# An antibody Fv against the helical face of a SiaC family protein

The site considered here, on a SiaC family regulatory phosphoprotein domain-containing protein from Cytophagales, poses a problem of mixed chemistry. Its helices present acidic and basic side chains among aromatic and aliphatic ones, so a binder must cover nonpolar surface without burying charges that lack partners. All structures and outcomes below were predicted by computer, and none was measured.

Target sequence: MKSIFIKQTNKSPEVNFNYDTGELKITGNSLVQNSYEFYTPLLEWIDDYVRAPKAKNTKVYIKVVYFTTDASGFFIKILKRLEQLAMANHLVIIKWYYEEGDVDMRETISMFKSLVPQLNLEPIVVKEVF

Starting antibody Fv: VH: EVQLQQSGPELVQPGASVKISCKTSGYFFTNYKMHWVKQSHGKSLEWIGGIRLGDGETSYKQSFKDKATLTVDKSSSTAYMELNSLTSEDSAVYYCATSSFEYWGQGTLVTVSA VL: DILLTQSPAILSVSPGERVSFSCRASQSIRFFLHWFQQRINGSPRLLIEYIDALESGIPSRFSGSGSGTDFTLTINSVESEDIADYYCQQSYGEVYTFGSGTKLEIK

In silico complex, binder last:
């Protein structure tokens, strides 16, 4: 199974999913016009990963200041897949970084956390995400 | 929004072939998969196979390997399924669906005259 | 191929009742179990992915549970618009399979 890397653009985040280490990173803003086009390959990668992860542990790092409403649905789909992996005795830790004073992102992370109660989703407050 | 538009119903004779199209609305992905599903009258859904739209890589259920051929035309954003050597057992509605089965075509009725 | 057996074949209930649909796999499919609705003359519609993850736009009265070989779809309070056939589907094997289906009728 191959790792995936997508270079950041003005409208899309960098994506670095490393199959060998189990480190999954999303960094940047999601302003893509077609979220289905951008995120569907990532969901397919995640489907294959949760079937047979190579690493013992999965660590996810999310550094996103802004994303569209349709992109939030894809984040939820990623989190739900990882929740099932976590319930299958695989350590999954997700660190979601947000800026001090970003009430909207803090509340969004809280809402996501309520949707995946079996997942270790840790909101991390920082002065600057980028 | 993704829309899948399938070709219209087919009435064919035994032994003939039919080719069903499935056109995606407005875009085409290299890693995107298209699935094909059969539903005979009064019966459940049966997965036929899938095709990766970017490179044409296919997978088939064993029972359909000699019955169905999946292809793609990138320039028209259209996937195709050809069914050969038709018998009455091939009479069914055939669907195309996206990678996660999130979007489905409207179905194509194929009727093979007895 | 992995066989999915749904029971019962037909559920007949009154509006507002709670109903459960059973799906049993011939071998463990872990959490790779999904649920579909198909209304008369309609295409299948994805309801739930990976046991319990509701698709966008699906009412919260739908829920899923189970693991391994035994899975359940539940409608907490049936509405007339829920009249349909319901199918489970597995994506664990190389060959995807659908269950036999359960028809929901309203008395």
């Amino acid at each position: 199974m191959k790792s995936i890397f997508i270079k950041q653009t003005n409208k899309s985040p960098e994506v670095n999913f490393n199959y060998d280490t189990g480190e999954l990173k999303i960094t940047g803003n999601s302003l893509v016009q077609n979220s289905y086009e951008f995120y569907t390959p990532l969901l397919e990668w995640i489907d294959d990963y949760v079937r047979a992860p190579k690493a013992k542990n999965t660590k996810v790092y999310i550094k996103v200041v802004y994303f569209t409403t349709d992109a939030s649905g894809f984040f939820i789909k990623i989190l739900k897949r990882l929740e099932q992996l976590a319930m299958a005795n695989h350590l999954v830790i997700i660190k979601w970084y947000y800026e001090e004073g970003d009430v909207d992102m803090r509340e969004t992370i809280s809402m996501f956390k309520s949707l995946v109660p079996q997942l270790n989703l840790e909101p991390i407050v920082v002065k600057e995400v980028f | 929004e993704v829309q899948l538009q399938q070709s219209g119903p087919e009435l064919v004779q035994p032994g003939a072939s039919v080719k069903i199209s499935c056109k995606t609305s407005g875009y085409f992905f290299t890693n995107y998969k298209m699935h094909w599903v059969k539903q005979s009258h009064g019966k459940s859904l049966e997965w036929i196979g899938g095709i990766r739209l970017g490179d044409g890589e296919t997978s088939y259920k064993q029972s359909f390997k000699d019955k169905a051929t999946l292809t793609v035309d990138k320039s028209s954003s259209t996937a195709y399924m050809e069914l050969n050597s038709l018998t009455s057992e091939d009479s069914a509605v055939y669907y195309c669906a996206t990678s996660s089965f999130e979007y489905w075509g409207q179905g194509t009725l194929v009727t093979v005259s007895a | 191929d992995i066989l999915l057996t749904q029971s019962p074949a037909i559920l007949s209930v009154s509006p507002g009742e709670r109903v459960s649909f059973s799906c049993r796999a011939s071998q463990s499919i872990r959490f790779f179990l999904h649920w579909f609705q198909q209304r008369i003359n309609g295409s299948p519609r994805l309801l739930i992915e990976y046991i319990d993850a509701l698709e966008s736009g699906i009412p919260s009265r739908f829920s899923g549970s189970g693991s391994g070989t035994d899975f359940t779809l539940t409608i907490n309070s049936v509405e007339s618009e829920d009249i349909a056939d319901y199918y489970c589907q597995q994506s664990y094997g190389e060959v995807y399979t659908f269950g036999s289906g359960t028809k929901l009728e309203i008395k």

Residues are numbered sequentially along each chain, not by an antibody numbering scheme. In the starting model, the heavy chain lay against the target's Tyr36, Glu37, Thr40 and Glu44, while the light chain covered Asp47 to Arg51 and Lys77 to Ala88. Each trial was made on the best design so far and compared with it.

## CDR-H1 and the light-chain aromatics

The first trial, heavy-chain Y32H/K33R, raised predicted affinity, and both edits were carried forward. Tyr32 in CDR-H1 had rested on the target's Tyr36 and Thr40; the smaller histidine ring kept that packing and added Pro41. Arg33, like the lysine before it, only grazed the target's Glu44. The extra packing may have contributed, but the edits were not separated.

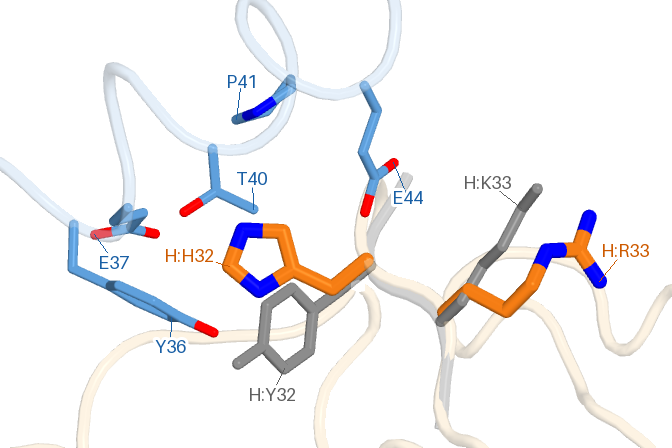
Heavy-chain Y32H/K33R near target Tyr36, Glu37, Thr40, Pro41 and Glu44, with old side chains gray, new ones orange and target residues blue. Each close-up shows one of several predicted models, with close polar atoms joined by dashes; only those that persist from model to model count as bonds in the text.

Heavy-chain Y27A with light-chain Y50N ranked worse. Tyr27 had been peripheral, whereas Tyr50 in CDR-L2 had hydrogen-bonded to the target's Asp47, packed against Asp47 and Arg81, and bonded through its backbone to Gln84. Asn50 merely brushed Arg81, and light-chain Phe31 lost the target's Leu85 and Ala88. Shortening Tyr50 was the likelier cause, since asparagine has neither its reach nor its flat surface.

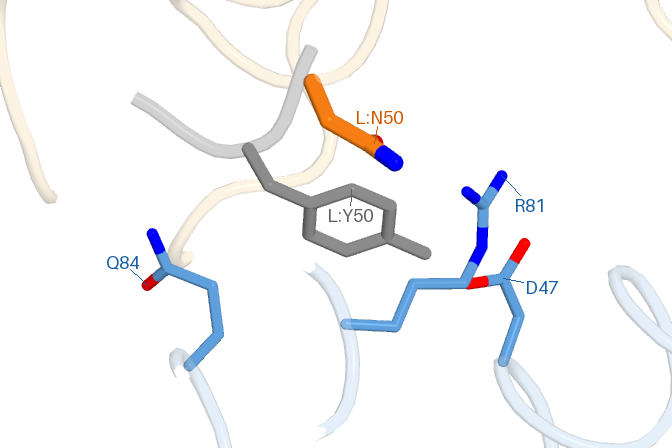
Light-chain Y50N beside target Asp47, Arg81 and Gln84.

With light-chain F31V alone, computed binding went down sharply. Phe31 in CDR-L1 had covered a largely nonpolar patch formed by the target's Val50, Gln84, Leu85 and Ala88. The variant could not be placed reliably, but valine was probably too short to span that patch.

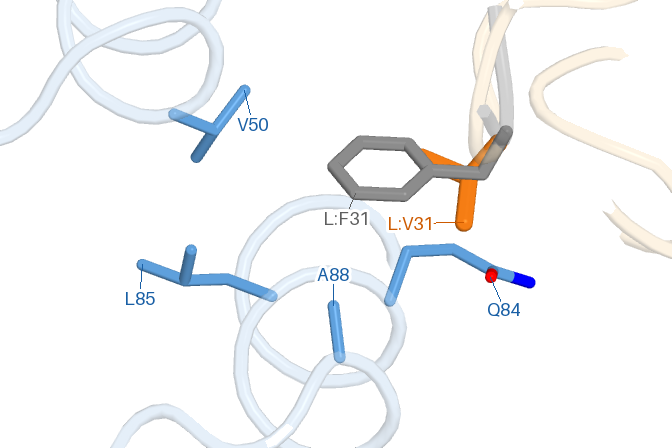
Light-chain F31V, laid onto the earlier design's pose, with target Val50, Gln84, Leu85 and Ala88.

Heavy-chain N31L/R33F was predicted to be very harmful. Asn31 had lain against the target's Pro41, and Arg33 at the fringe of Glu44. Both edits made this stretch of CDR-H1 more hydrophobic, which may have suited a nearby carboxylate poorly, though no dependable complex emerged to show it.

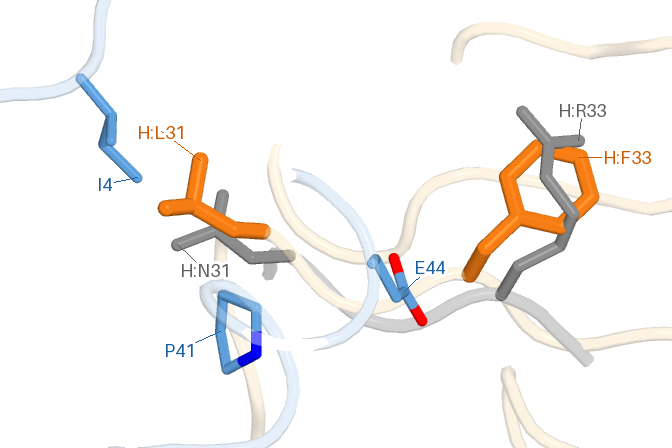
Heavy-chain N31L/R33F with target Ile4, Pro41 and Glu44.

## Partners of the target's Gln84 and Glu44

Light-chain D52N ranked better and joined the best design so far. This CDR-L2 position hydrogen-bonded to the target's Gln84 both before and after, so the contacts did not explain the gain. Possibly a neutral amide cost less to strip of water than a carboxylate, while serving the uncharged glutamine equally well.

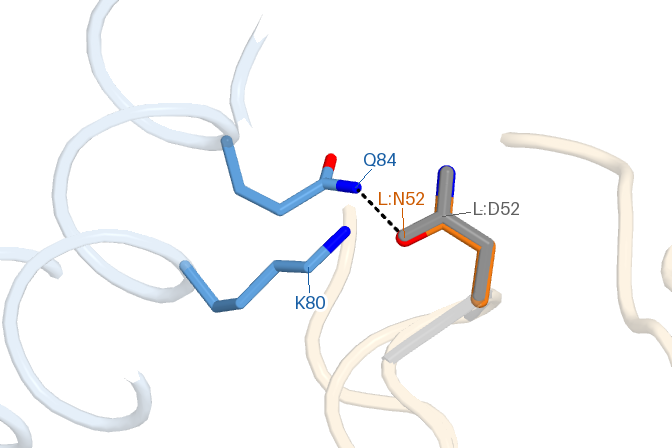
Light-chain D52N near target Lys80 and Gln84.

Predicted affinity fell steeply with heavy-chain R33Y. In the best design so far, Arg33 made a backbone hydrogen bond to the target's Glu44; Tyr33 scarcely reached that residue. Tyrosine has the same backbone groups, so its ring may have shifted the loop, or the positive charge may have mattered near the glutamate. Either reading also fitted the earlier phenylalanine variant.

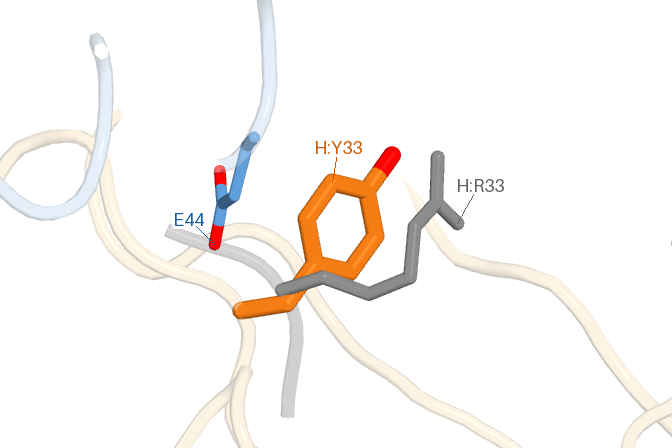
Heavy-chain R33Y beside target Glu44.

## The CDR1 loops and their neighbours

Combining heavy-chain F28H with light-chain F31L sent computed binding far down. Phe28 had packed on the target's Glu37, and Phe31 on the patch around Leu85. The resulting pose was too uncertain to read. As with valine, an aliphatic side chain may have been a poor substitute for the Phe31 ring, although F28H could have shared the blame.

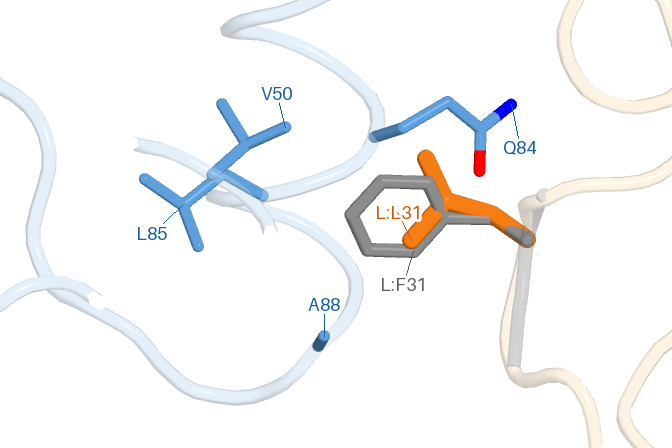
Light-chain F31L, superposed on the earlier design's pose, with target Val50, Gln84, Leu85 and Ala88.

Heavy-chain H32K with light-chain Y50F ranked far worse. His32 had by then been packing on the target's Tyr36, Glu37, Thr40 and Pro41 and hydrogen-bonding to the Glu37 backbone. Lysine replaced that compact ring with a flexible charged chain, while Phe50 lacked the hydroxyl suited to the target's Asp47. With no trustworthy placement, either change remained a plausible cause.

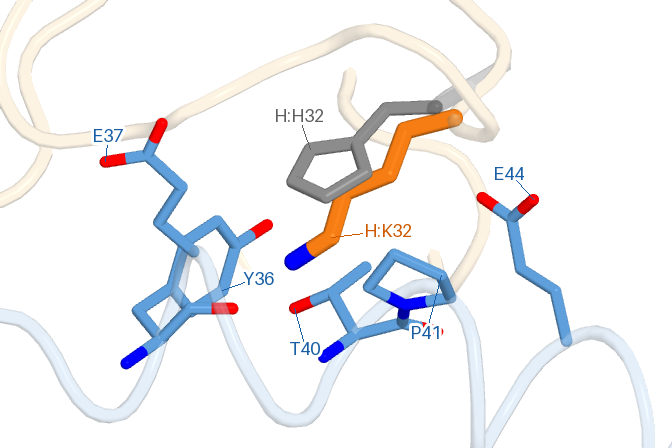
Heavy-chain H32K, set on the earlier design's pose, among target Tyr36, Glu37, Thr40, Pro41 and Glu44.

For heavy-chain R33E with light-chain S91N, predicted affinity was much lower. Arg33 and Ser91, the latter in CDR-L3, had made backbone hydrogen bonds to the target's Glu44 and Arg51, respectively. The variant's position was unresolved. Repulsion between Glu33 and Glu44 was a reasonable suspicion, but the larger Asn91 might also have disturbed its loop.

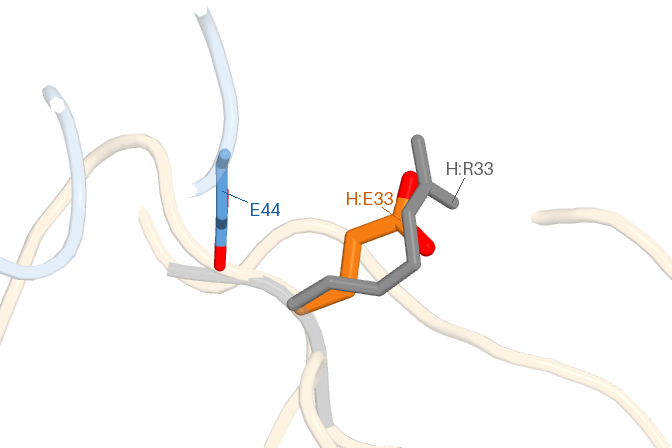
Heavy-chain R33E, overlaid on the earlier design's pose, next to target Glu44.

Heavy-chain H32Y with light-chain N52D, which restored two starting residues, ranked worse. Tyr32 gained a hydrogen bond to the target's Tyr36 but gave up the histidine's contacts with Glu37 and Pro41, and heavy-chain Tyr27 left Tyr36. Asp52 still bonded to Gln84. The result agreed with the earlier preference for Asn52 and so did not independently establish the value of His32.

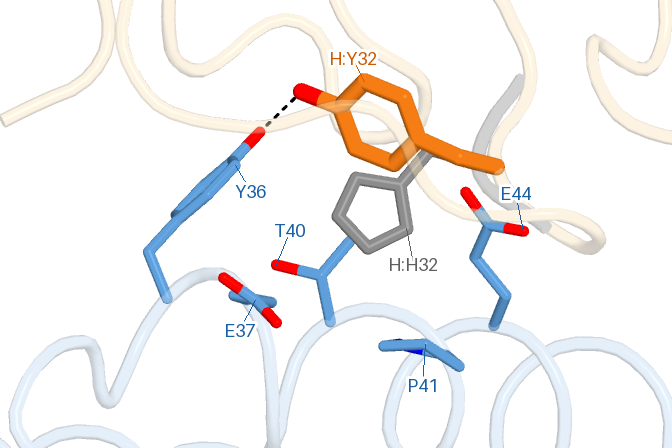
Heavy-chain H32Y with target Tyr36, Glu37, Thr40, Pro41 and Glu44.

## The basic patch and the surface around the target's Tyr36

The light-chain framework edit E49D lowered predicted affinity. Glu49 had formed salt bridges with the target's Lys77 and Arg81, whereas aspartate, shorter by a methylene, held only Arg81. Heavy-chain His32 also lost Glu37 and Pro41 on the target. Because the charge was unchanged, reach was probably what this position required.

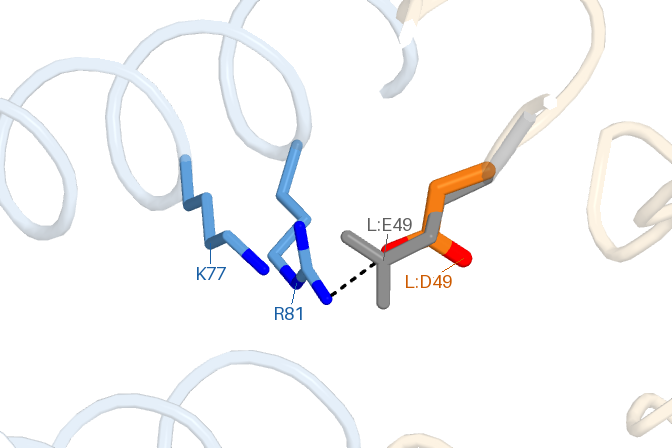
Light-chain E49D facing target Lys77 and Arg81.

Computed binding went down with heavy-chain F28W/F29V. Trp28 retained little of the packing that Phe28 had made on the target's Glu37. Val29 settled against Glu37 and Pro41, where Phe29 had no persistent contact, but His32 lost those same residues. The CDR-H1 loop seemed to have traded existing contacts for less useful ones.

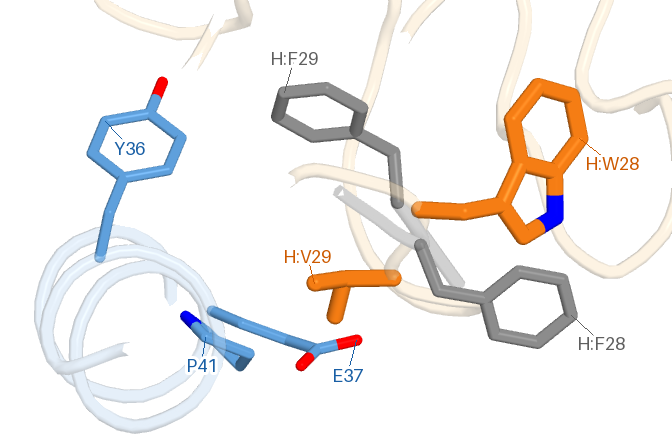
Heavy-chain F28W/F29V near target Tyr36, Glu37 and Pro41.

Heavy-chain R52Y/Y103M was predicted to be strongly harmful. Arg52 in CDR-H2 had formed a salt bridge with the target's Glu44, and Tyr103 in CDR-H3 had packed on Tyr36. Neither replacement stayed in contact, and heavy-chain His32 and Arg33 lost their hydrogen bonds to the target. A charge pair and an aromatic contact thus disappeared together, leaving their shares unknown.

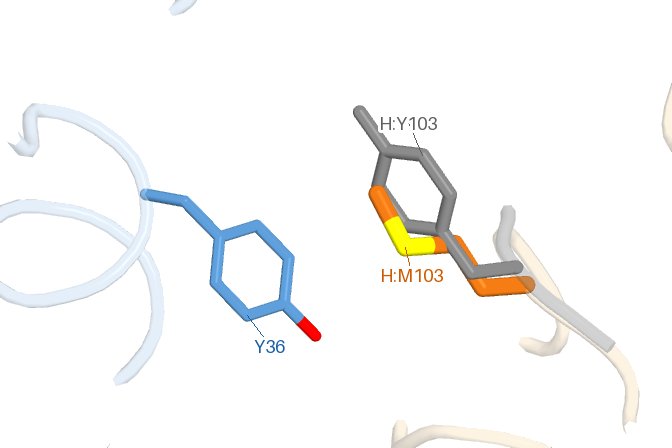
Heavy-chain Y103M beside target Tyr36.

## The CDR3 loops

Predicted affinity dropped far with heavy-chain E102K and light-chain S91V. Glu102 had hydrogen-bonded to and packed on the target's Tyr36, and in the starting model it had paired with Lys77, which a lysine might repel. Branched Val91 may have hindered the backbone bond from Ser91 to the target's Arg51. No credible pose was available to test either idea.

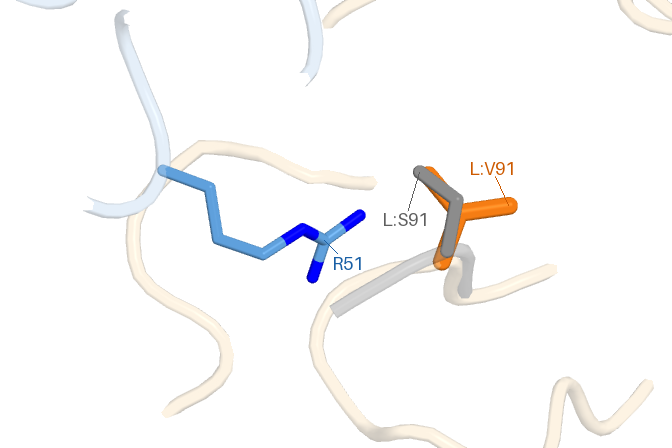
Light-chain S91V beside target Arg51.

With heavy-chain S100L/E102D, computed binding went up, and both edits were retained. Ser100 had only skimmed the target's Asp47 and Arg81, while Leu100 packed against Thr40 and Leu43. Asp102 preserved the glutamate's hydrogen bond and packing with Tyr36. The new nonpolar contact was the more visible explanation, though leucine was never tried alone.

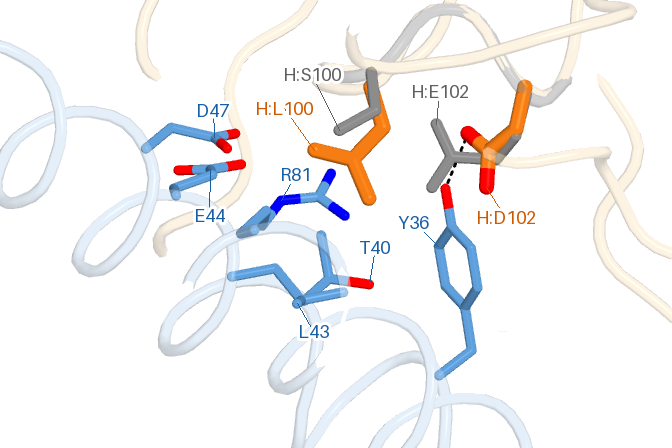
Heavy-chain S100L/E102D with target Tyr36, Thr40, Leu43, Glu44, Asp47 and Arg81.

Heavy-chain T98A/L100F ranked much worse. Alanine removed the hydrogen bond from Thr98 to the target's Tyr36. Phe100 kept the leucine's contacts and spread onto Glu44 and Asp47, and Asp102 gained a salt bridge to Lys77, but heavy-chain His32 lost packing on Glu37 and light-chain Phe31 on Ala88. The missing hydroxyl, or a bulky ring pressed against carboxylates, may have outweighed the added contact.

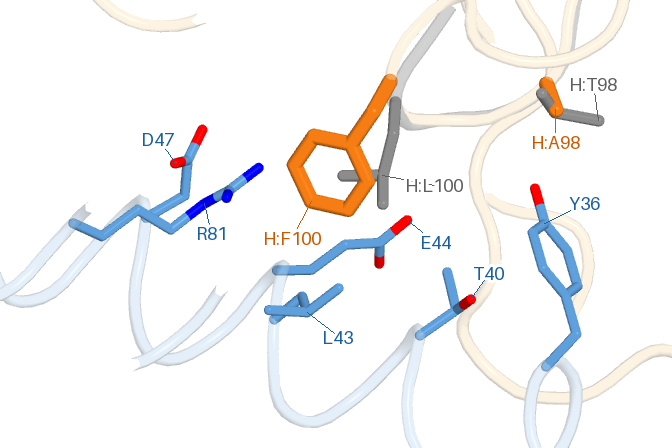
Heavy-chain T98A/L100F with target Tyr36, Thr40, Leu43, Glu44, Asp47 and Arg81.

Predicted affinity was lower with heavy-chain S99N. Asparagine hydrogen-bonded to and packed on the target's Glu44, just as serine had. Elsewhere in the heavy chain, Thr98 lost its bond to the target's Tyr36 and His32 lost Glu37, although Phe29 came to touch both target residues. The larger side chain may have kept its own partner by displacing its neighbours.

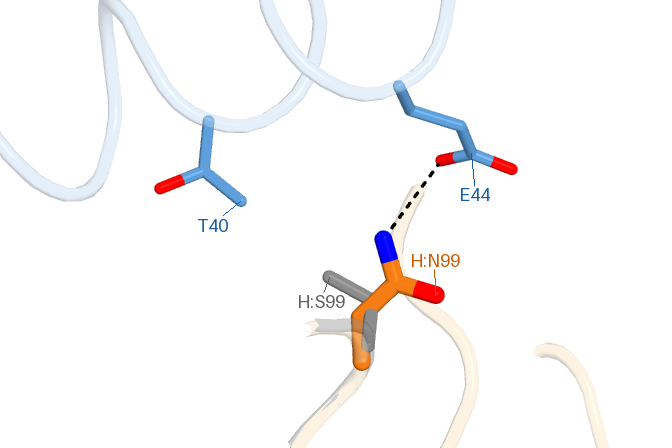
Heavy-chain S99N near target Thr40 and Glu44.

## The interface as a whole

The best design overall carried heavy-chain Y32H/K33R/S100L/E102D and light-chain D52N. It ranked far better than the start, and its interface was predicted with confidence.

Final design: VH: EVQLQQSGPELVQPGASVKISCKTSGYFFTNHRMHWVKQSHGKSLEWIGGIRLGDGETSYKQSFKDKATLTVDKSSSTAYMELNSLTSEDSAVYYCATSLFDYWGQGTLVTVSA VL: DILLTQSPAILSVSPGERVSFSCRASQSIRFFLHWFQQRINGSPRLLIEYINALESGIPSRFSGSGSGTDFTLTINSVESEDIADYYCQQSYGEVYTFGSGTKLEIK

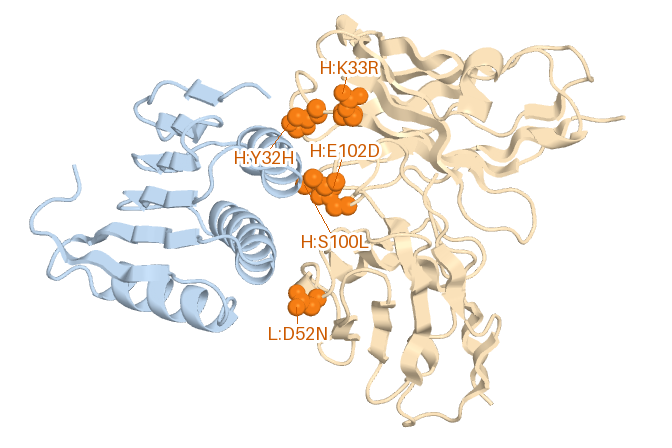
The final complex, with the target pale blue, the binder pale orange and side chains that differ from the start as orange spheres.

On the heavy chain, the predictions favored surrounding the target's Tyr36 with aromatic packing from Tyr27, His32 and Tyr103 and hydrogen bonds from Thr98 and an acidic residue at 102. They also favored Phe28 against Glu37, a small serine at 99 for Glu44, and a medium-sized aliphatic residue at 100 for Thr40 and Leu43. Arginines at 33 and 52 appeared worth keeping, although neither made a steady contact in the final model. Several of these preferences rested on paired edits or on contacts alone.

On the light chain, the clearest predicted preferences were phenylalanine at 31 for the target's nonpolar patch, a full-length glutamate at 49 for Lys77 and Arg81, and a neutral amide at 52 for Gln84. Tyr50, bonded to Asp47, and Ser91, whose backbone held Arg51, had less direct support.

The predictions disfavored shrinking light-chain Phe31 or Glu49, placing an aromatic residue at heavy-chain 33, and enlarging heavy-chain Ser99. Less certainly, they argued against setting like charges together or adding bulk near the target's Glu44 and Asp47.